Client: The target is a bacterial YdhG-like domain-containing protein: MGKLAEIKTKETDASIEDFINSVASEQKQKDSFTLIQLMQKLTMDNPKIWGTSIIGFGKLRYKSPSSGREVDWFKIGFSPRKANLTIYLCGDVKAQASSLEKLGKHKTGGGCIYINKLSDIDIKVLEEMLTTALSTKQ

The starting minibinder is: GLPTPDELLELAKKDLAEAYVKLAEMALNGEKLTKEQAEEFQALINDPNFAEMDAQLDDEEYEVMYEYLTKFGDMTAEQLAEYLENQ

Consultant: All structures and outcomes here come from prediction, not measurement.

Client: Binder Leu44, in helix 3, has no steady target contact. What is the verdict on Leu44Phe: tighter, looser or the same?

Consultant: Far tighter, by prediction, so it is carried forward. Phe44 makes no steady contact either, but the binder repositions: its Phe50 meets target Gly109 and Cys112, and its Ala51 leaves target Trp73 for a backbone hydrogen bond with Gly110. The larger ring may act indirectly, adjusting how helix 4 sits.

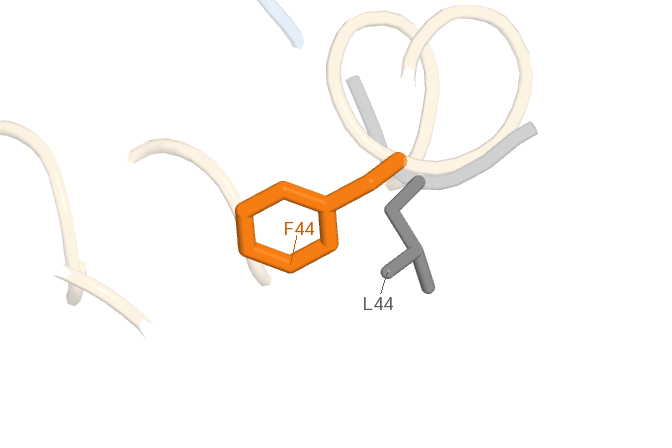
Leu44Phe, with the old side chain gray and the new orange; target residues, blue elsewhere, are too distant to draw. Throughout, dashed lines are the polar contacts of just the one model drawn; the description keeps to bonds found in a majority of the models.

Client: Binder Tyr66, in helix 5, rests against target Tyr114. Would Tyr66Asn bind less well than the best design so far?

Consultant: Yes, far less well in the model. Asparagine only grazes target Asn84 and Tyr114, and is probably too short to replace the contact between the rings.

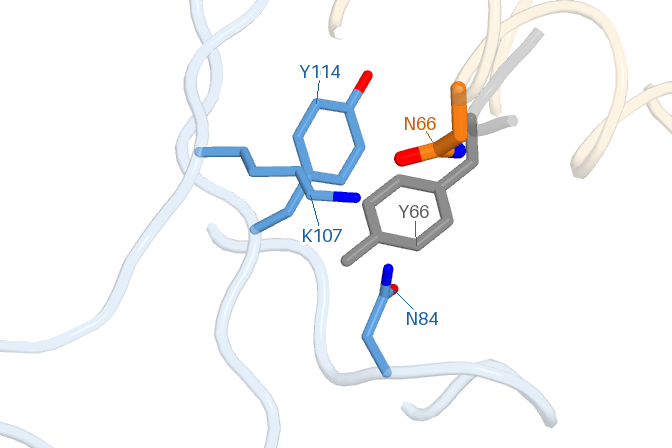
Tyr66Asn with target Asn84, Lys107 and Tyr114.

Client: Binder Gln56, in helix 4, touches target Ile7 and hydrogen-bonds with Lys8. Which binds more tightly, Gln56Ile or the best design so far?

Consultant: The best design so far, by a wide predicted margin. Isoleucine contacts target Ala5 and Ile7 in a shifted pose, but its side chain cannot hydrogen-bond to the Lys8 backbone, a likely cost.

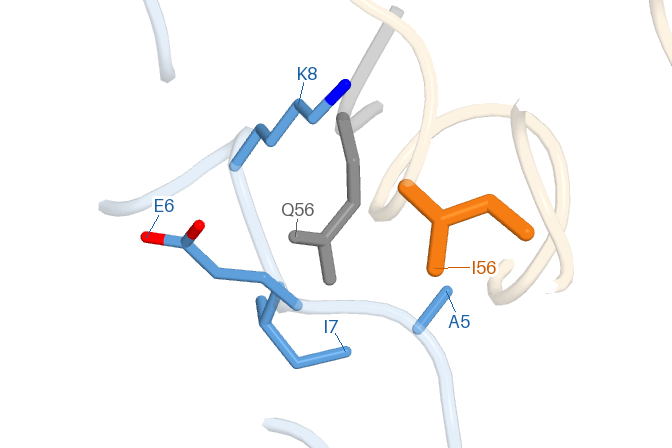
Gln56Ile beside target Ala5, Glu6, Ile7 and Lys8.

Client: Binder Ile45, in helix 3, shares a backbone hydrogen bond with target Gly110. Is binding preserved, improved or reduced after Ile45Arg?

Consultant: Predicted binding is reduced. Arginine keeps that bond, but binder Asn46 loses its hydrogen bond to target Lys94. A positive charge may be unwelcome near that lysine.

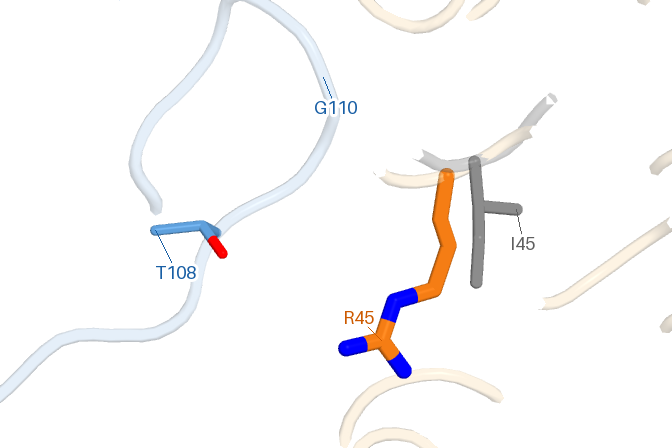
Ile45Arg near target Thr108 and Gly110.

Client: Back at binder Gln56, the partner of target Ile7 and Lys8, is Gln56Met weaker or stronger?

Consultant: Much weaker, as modelled. Methionine touches target Ala5 and still bonds to Lys8 through its own backbone, but the side-chain hydrogen bond is gone. As with isoleucine, hydrophobic contact seems a poor substitute for the amide.

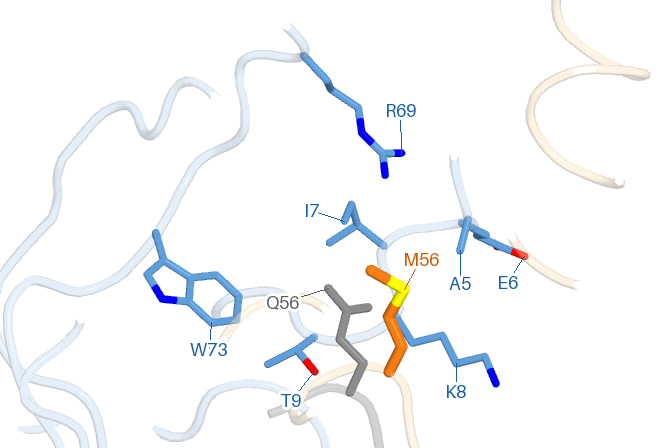
Gln56Met with target Ala5 through Thr9, Arg69 and Trp73.

Client: Binder Asn49, in helix 4, hydrogen-bonds to target Tyr62 and touches Pro65. With Asn49Phe, would the complex be more or less stable?

Consultant: Less stable, the prediction says. Phenylalanine trades both contacts for target Ile7. Although binder Asp47 gains hydrogen bonds to target Ser64 and Ser66, a small polar group appears to suit position 49 better.

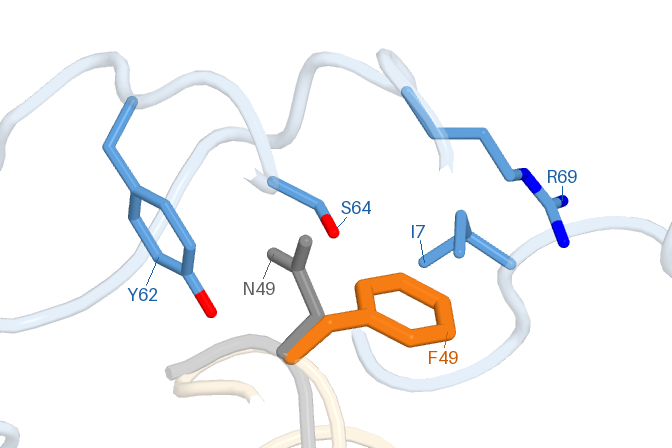
Asn49Phe among target Ile7, Tyr62, Ser64 and Arg69.

Client: Binder Asp59, in helix 5, forms a salt bridge with target Arg81. Is binding with Asp59Trp tighter, looser or unchanged?

Consultant: Far looser, by prediction. The variant has no reliable placement on the target, so its contacts cannot be read. Replacing the arginine's negative partner with a bulky neutral ring is a plausible cause.

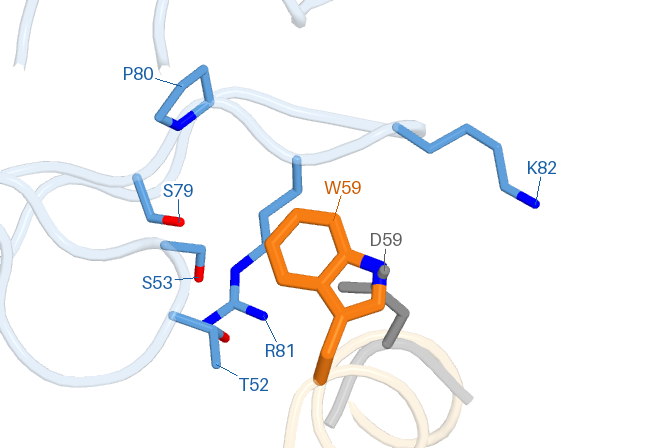
Asp59Trp with target residues including Pro80, Arg81 and Lys82.

Client: Binder Phe50, in helix 4, lies against target Gly109, Gly110 and Cys112. Would Phe50Ser bind less well than the best design so far?

Consultant: Yes, it is expected to. Serine only brushes target Tyr62, Gly110 and Gly111, and the pose moves. Glycines leave backbone exposed, which a broad ring probably covers better than a small hydroxyl.

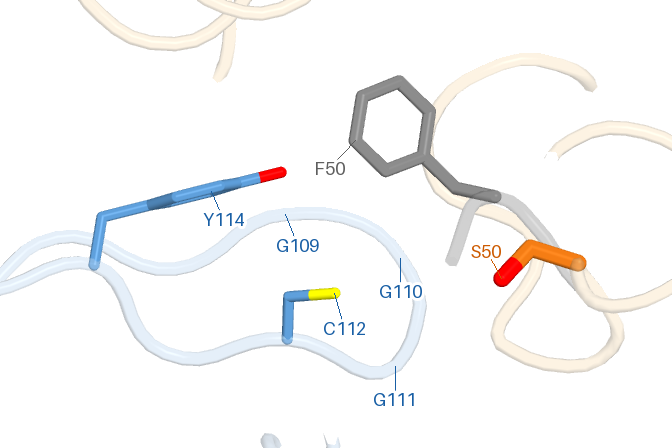
Phe50Ser beside target Gly109 through Cys112 and Tyr114.

Client: Binder Glu63, in helix 5, hardly reaches target Lys82 and Ala83. Which binds more tightly, Glu63Tyr or the best design so far?

Consultant: The model strongly favors the best design so far. Tyrosine skims target Ala83, and binder Asp54 stops packing against target Tyr114. These small changes explain little, though losing a negative charge near target Lys82 may matter.

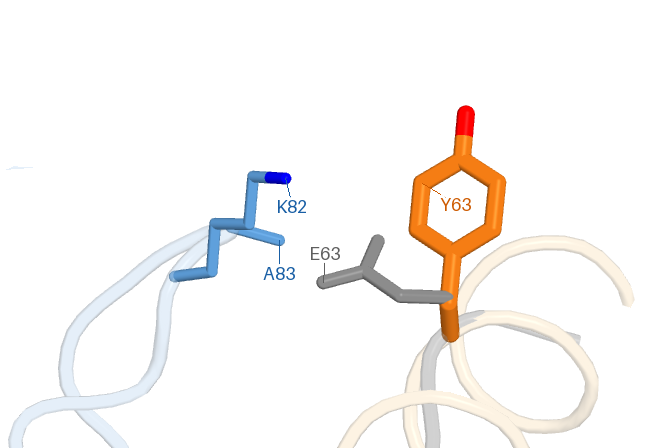
Glu63Tyr near target Lys82 and Ala83.

Client: Binder Asp54, in helix 4, touches and hydrogen-bonds to target Tyr88 and Tyr114, while its backbone bonds to Arg81. Does Asp54Leu preserve, improve or reduce binding?

Consultant: It reduces predicted binding. Leucine makes only glancing contact with target Arg81, Tyr88, Cys112 and Tyr114. It branches like aspartate but offers the tyrosine hydroxyls no acceptor, which likely accounts for the drop.

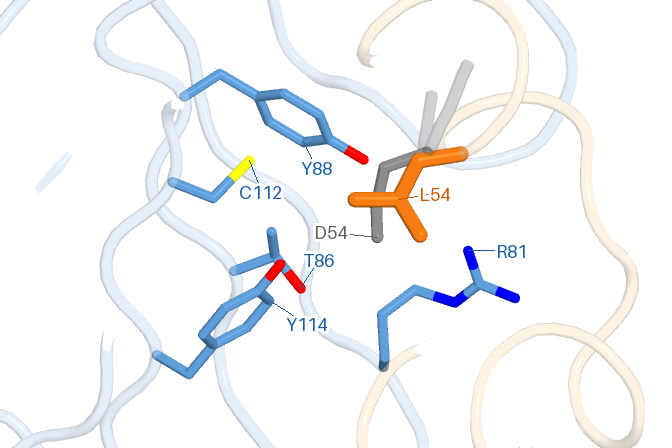
Asp54Leu with target Arg81, Thr86, Tyr88, Cys112 and Tyr114.

Client: Binder Glu52, in helix 4, leans on target Tyr62 and Trp73. Weaker or stronger with Glu52Asp?

Consultant: Much weaker in the model. Aspartate scarcely reaches target Tyr62 and Ser64, and binder Asp54 and Leu57 lose their backbone bonds to target Arg81. The charge is unchanged, so reach toward the aromatic rings seems to be what is missing.

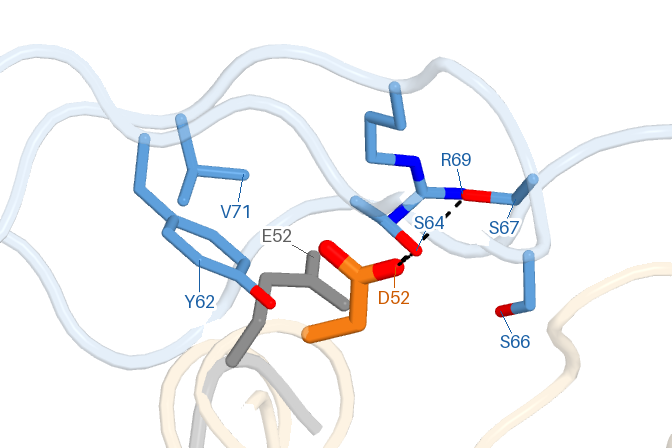
Glu52Asp with target residues including Tyr62, Ser64 and Val71.

Client: The binder's own Tyr62, in helix 5, contacts target Arg81, Asn84, Thr86 and Tyr114, hydrogen-bonding to Asn84 and Thr86. Would Tyr62Asn make the complex more or less stable?

Consultant: More stable, by prediction, and it joins Leu44Phe in the best design so far. Asparagine retains the contact with target Arg81 and the bond to Asn84, while binder Glu63 settles against target Ala83. Position 62 now touches less, so its contacts do not explain the gain; perhaps a compact side chain lets the helix seat more easily.

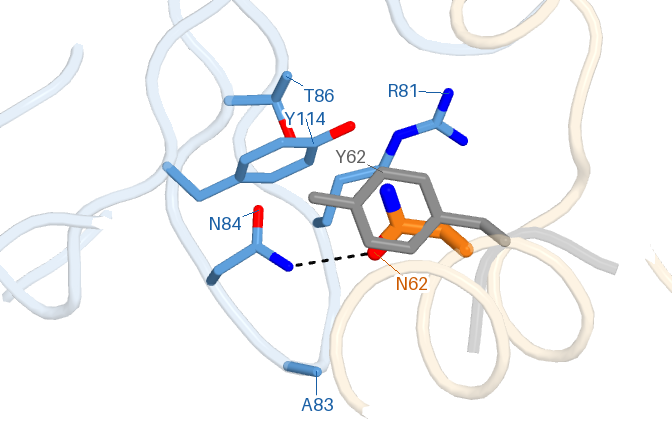
Tyr62Asn with target Arg81, Ala83, Asn84, Thr86 and Tyr114.

Client: Binder Ala55, in helix 4, nestles against target Trp73 and Tyr88, its backbone bonded to Thr9. What is the verdict on Ala55Leu?

Consultant: Far looser predicted binding. No dependable pose emerges, possibly because the space beside those rings holds a methyl group and little more.

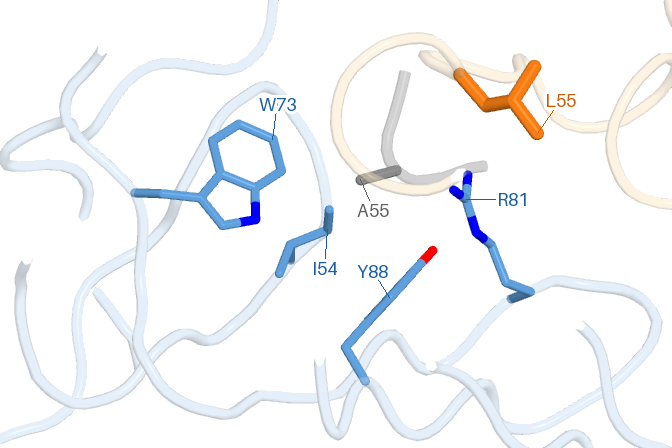
Ala55Leu among target Ile54, Trp73, Arg81 and Tyr88.

Client: Binder Phe50 still covers target Gly109, Gly110 and Cys112. Would Phe50Leu bind less well than the best design so far?

Consultant: Yes, less well, as computed. Leucine just grazes target Gly110, and binder Ala51 loses its backbone bond to that glycine. Taken with the serine variant, this suggests that the patch prefers a wide, flat ring, and that being hydrophobic is not enough.

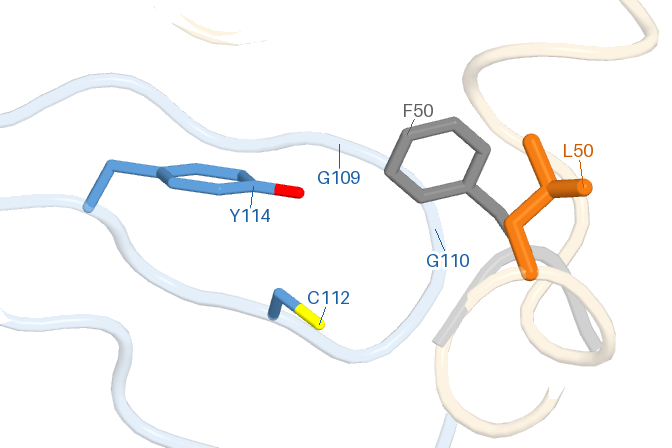
Phe50Leu beside target Gly109, Gly110, Cys112 and Tyr114.

Client: Binder Asp15 sits in a loop, with no lasting target contact. Which binds more tightly, Asp15Ala or the best design so far?

Consultant: The best design so far is predicted to. Alanine has no lasting contact either, while binder Asp6, Glu10 and Leu11 gain contacts with target Ser67, Ile7 and Ala5, respectively. The contacts leave this result unexplained.

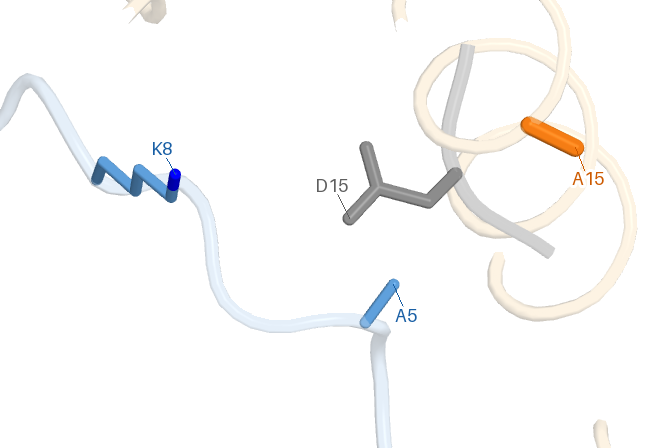
Asp15Ala near target Ala5 and Lys8.

Client: Returning to binder Asp54, bonded to target Arg81, Tyr88 and Tyr114, is binding preserved, improved or reduced with Asp54His?

Consultant: Greatly reduced in the model. The binder shifts, with histidine against target Trp73 and Tyr88 and its backbone bonded to Thr9. Binder Phe50 comes away from target Gly109 and Cys112. Histidine is polar, but apparently cannot reproduce aspartate's bonds to both tyrosines.

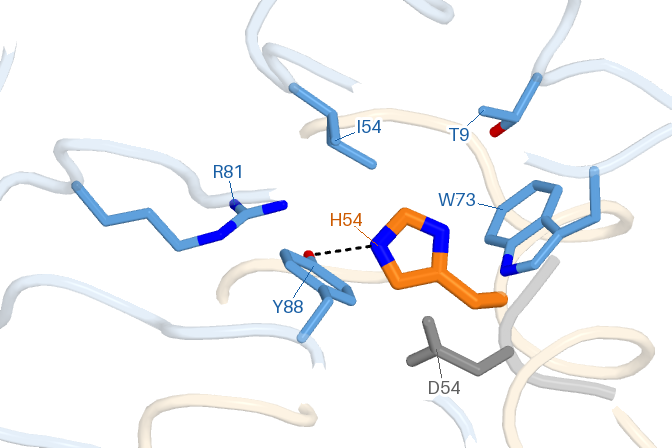
Asp54His with target Thr9, Ile54, Trp73, Arg81 and Tyr88.

Client: And Asp54Tyr, replacing that same partner of target Tyr88 and Tyr114: weaker or stronger?

Consultant: Much weaker, by prediction, with no trustworthy pose to inspect. Leucine, histidine and tyrosine all fall short here, which points to a need for a short carboxylate.

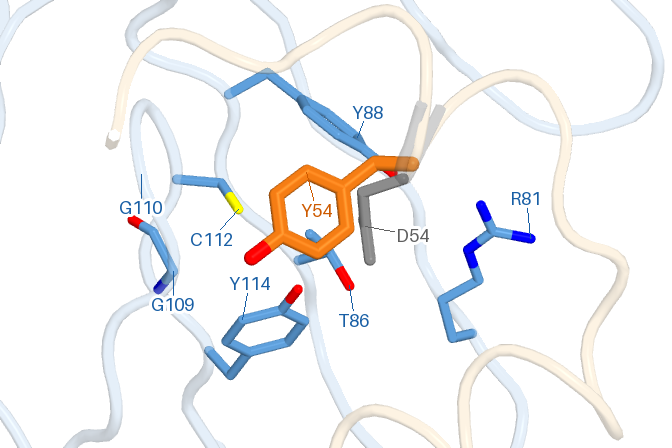
Asp54Tyr with target residues including Arg81, Tyr88 and Tyr114.

Client: Binder Ala55 sits against target Trp73 and Tyr88. If Ala55Met went in, would the complex be more or less stable?

Consultant: Far less stable, as modelled. Methionine keeps the backbone bond to target Thr9 and touches Trp73 and Tyr62, but no longer Tyr88. Binder Asp54 also loses its packing against target Tyr114. Even a flexible side chain seems too large here, in line with the leucine swap.

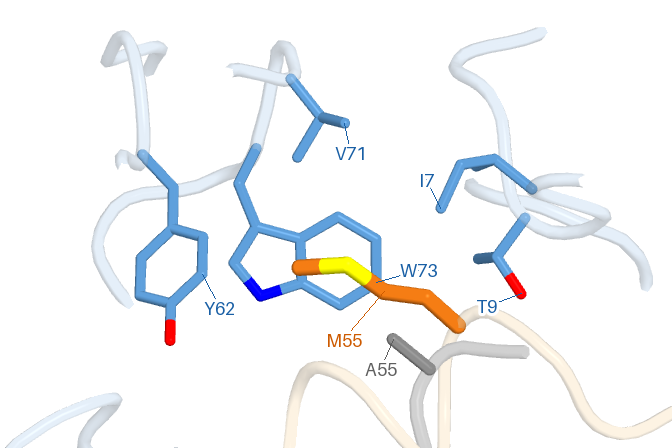
Ala55Met among target Ile7, Thr9, Tyr62, Val71 and Trp73.

Client: Binder Glu52 touches target Tyr62 and Trp73 and now hydrogen-bonds to Ser64. Is Glu52Phe tighter, looser or the same?

Consultant: Tighter, by prediction, and the swap is kept. Phenylalanine gives up the hydrogen bond but contacts target Ile7, Tyr62, Val71 and Trp73, and binder Gln56 gains a bond to target Thr9. This largely hydrophobic patch probably rewards reach and nonpolar surface, which also fits the poor showing of the shorter aspartate.

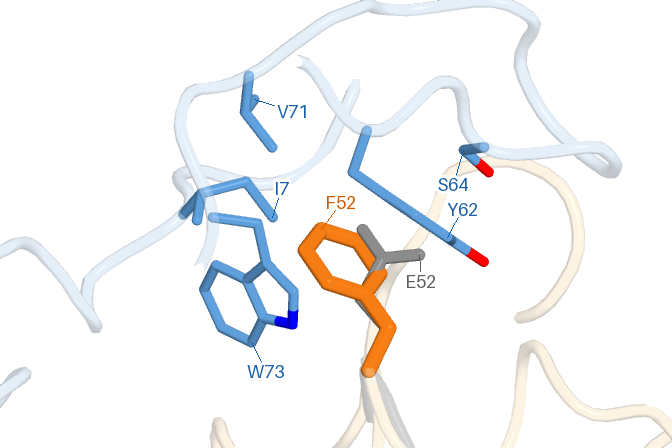
Glu52Phe with target Ile7, Tyr62, Ser64, Val71 and Trp73.

Client: Which design is best overall?

Consultant: Leu44Phe + Glu52Phe + Tyr62Asn, which has a confidently modelled interface and is predicted to bind far better than the start: GLPTPDELLELAKKDLAEAYVKLAEMALNGEKLTKEQAEEFQAFINDPNFAFMDAQLDDEENEVMYEYLTKFGDMTAEQLAEYLENQ

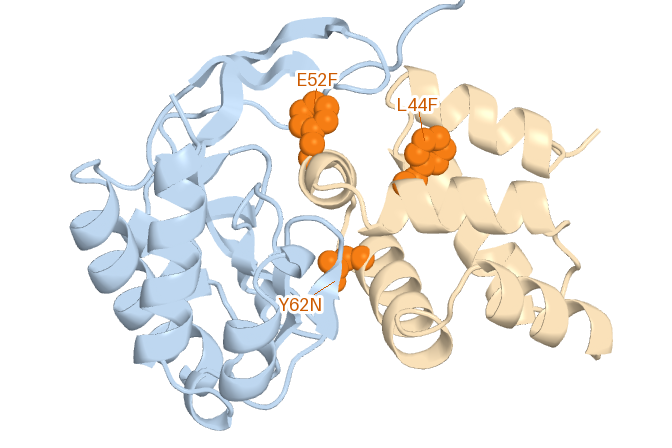
The final complex, with the target pale blue, the binder pale orange and the side chains changed by Leu44Phe + Glu52Phe + Tyr62Asn as orange spheres.

Client: What does this target want from a binder?

Consultant: The predictions favor an interface centered on binder helix 4. They prefer phenylalanine at 50, over target Gly109, Gly110 and Cys112, and at 52, against target Ile7, Tyr62, Val71 and Trp73. At binder position 55 they prefer alanine, leaving room for target Trp73 and Tyr88. Around these go specific hydrogen bonds: binder Asn49 to target Tyr62, binder Asp54 to target Tyr88 and Tyr114, and binder Gln56 to target Lys8 and Thr9.

In helix 5, they favor aspartate at 59 for target Arg81, a compact asparagine at 62 for target Asn84, glutamate at 63, and tyrosine at 66 against target Tyr114. Elsewhere in the binder they prefer Phe44, which seems to act indirectly, along with Ile45 and Asp15. In the final model, that aspartate forms a salt bridge with target Arg69.

They disfavor bulk at binder positions 54 and 55, smaller side chains at 50, 52 and 66, arginine at 45, and hydrophobic or aromatic replacements for the polar groups at 49, 54, 56, 59 and 63. A new ring at the interface is expected to help where it finds a hydrophobic patch with room for it.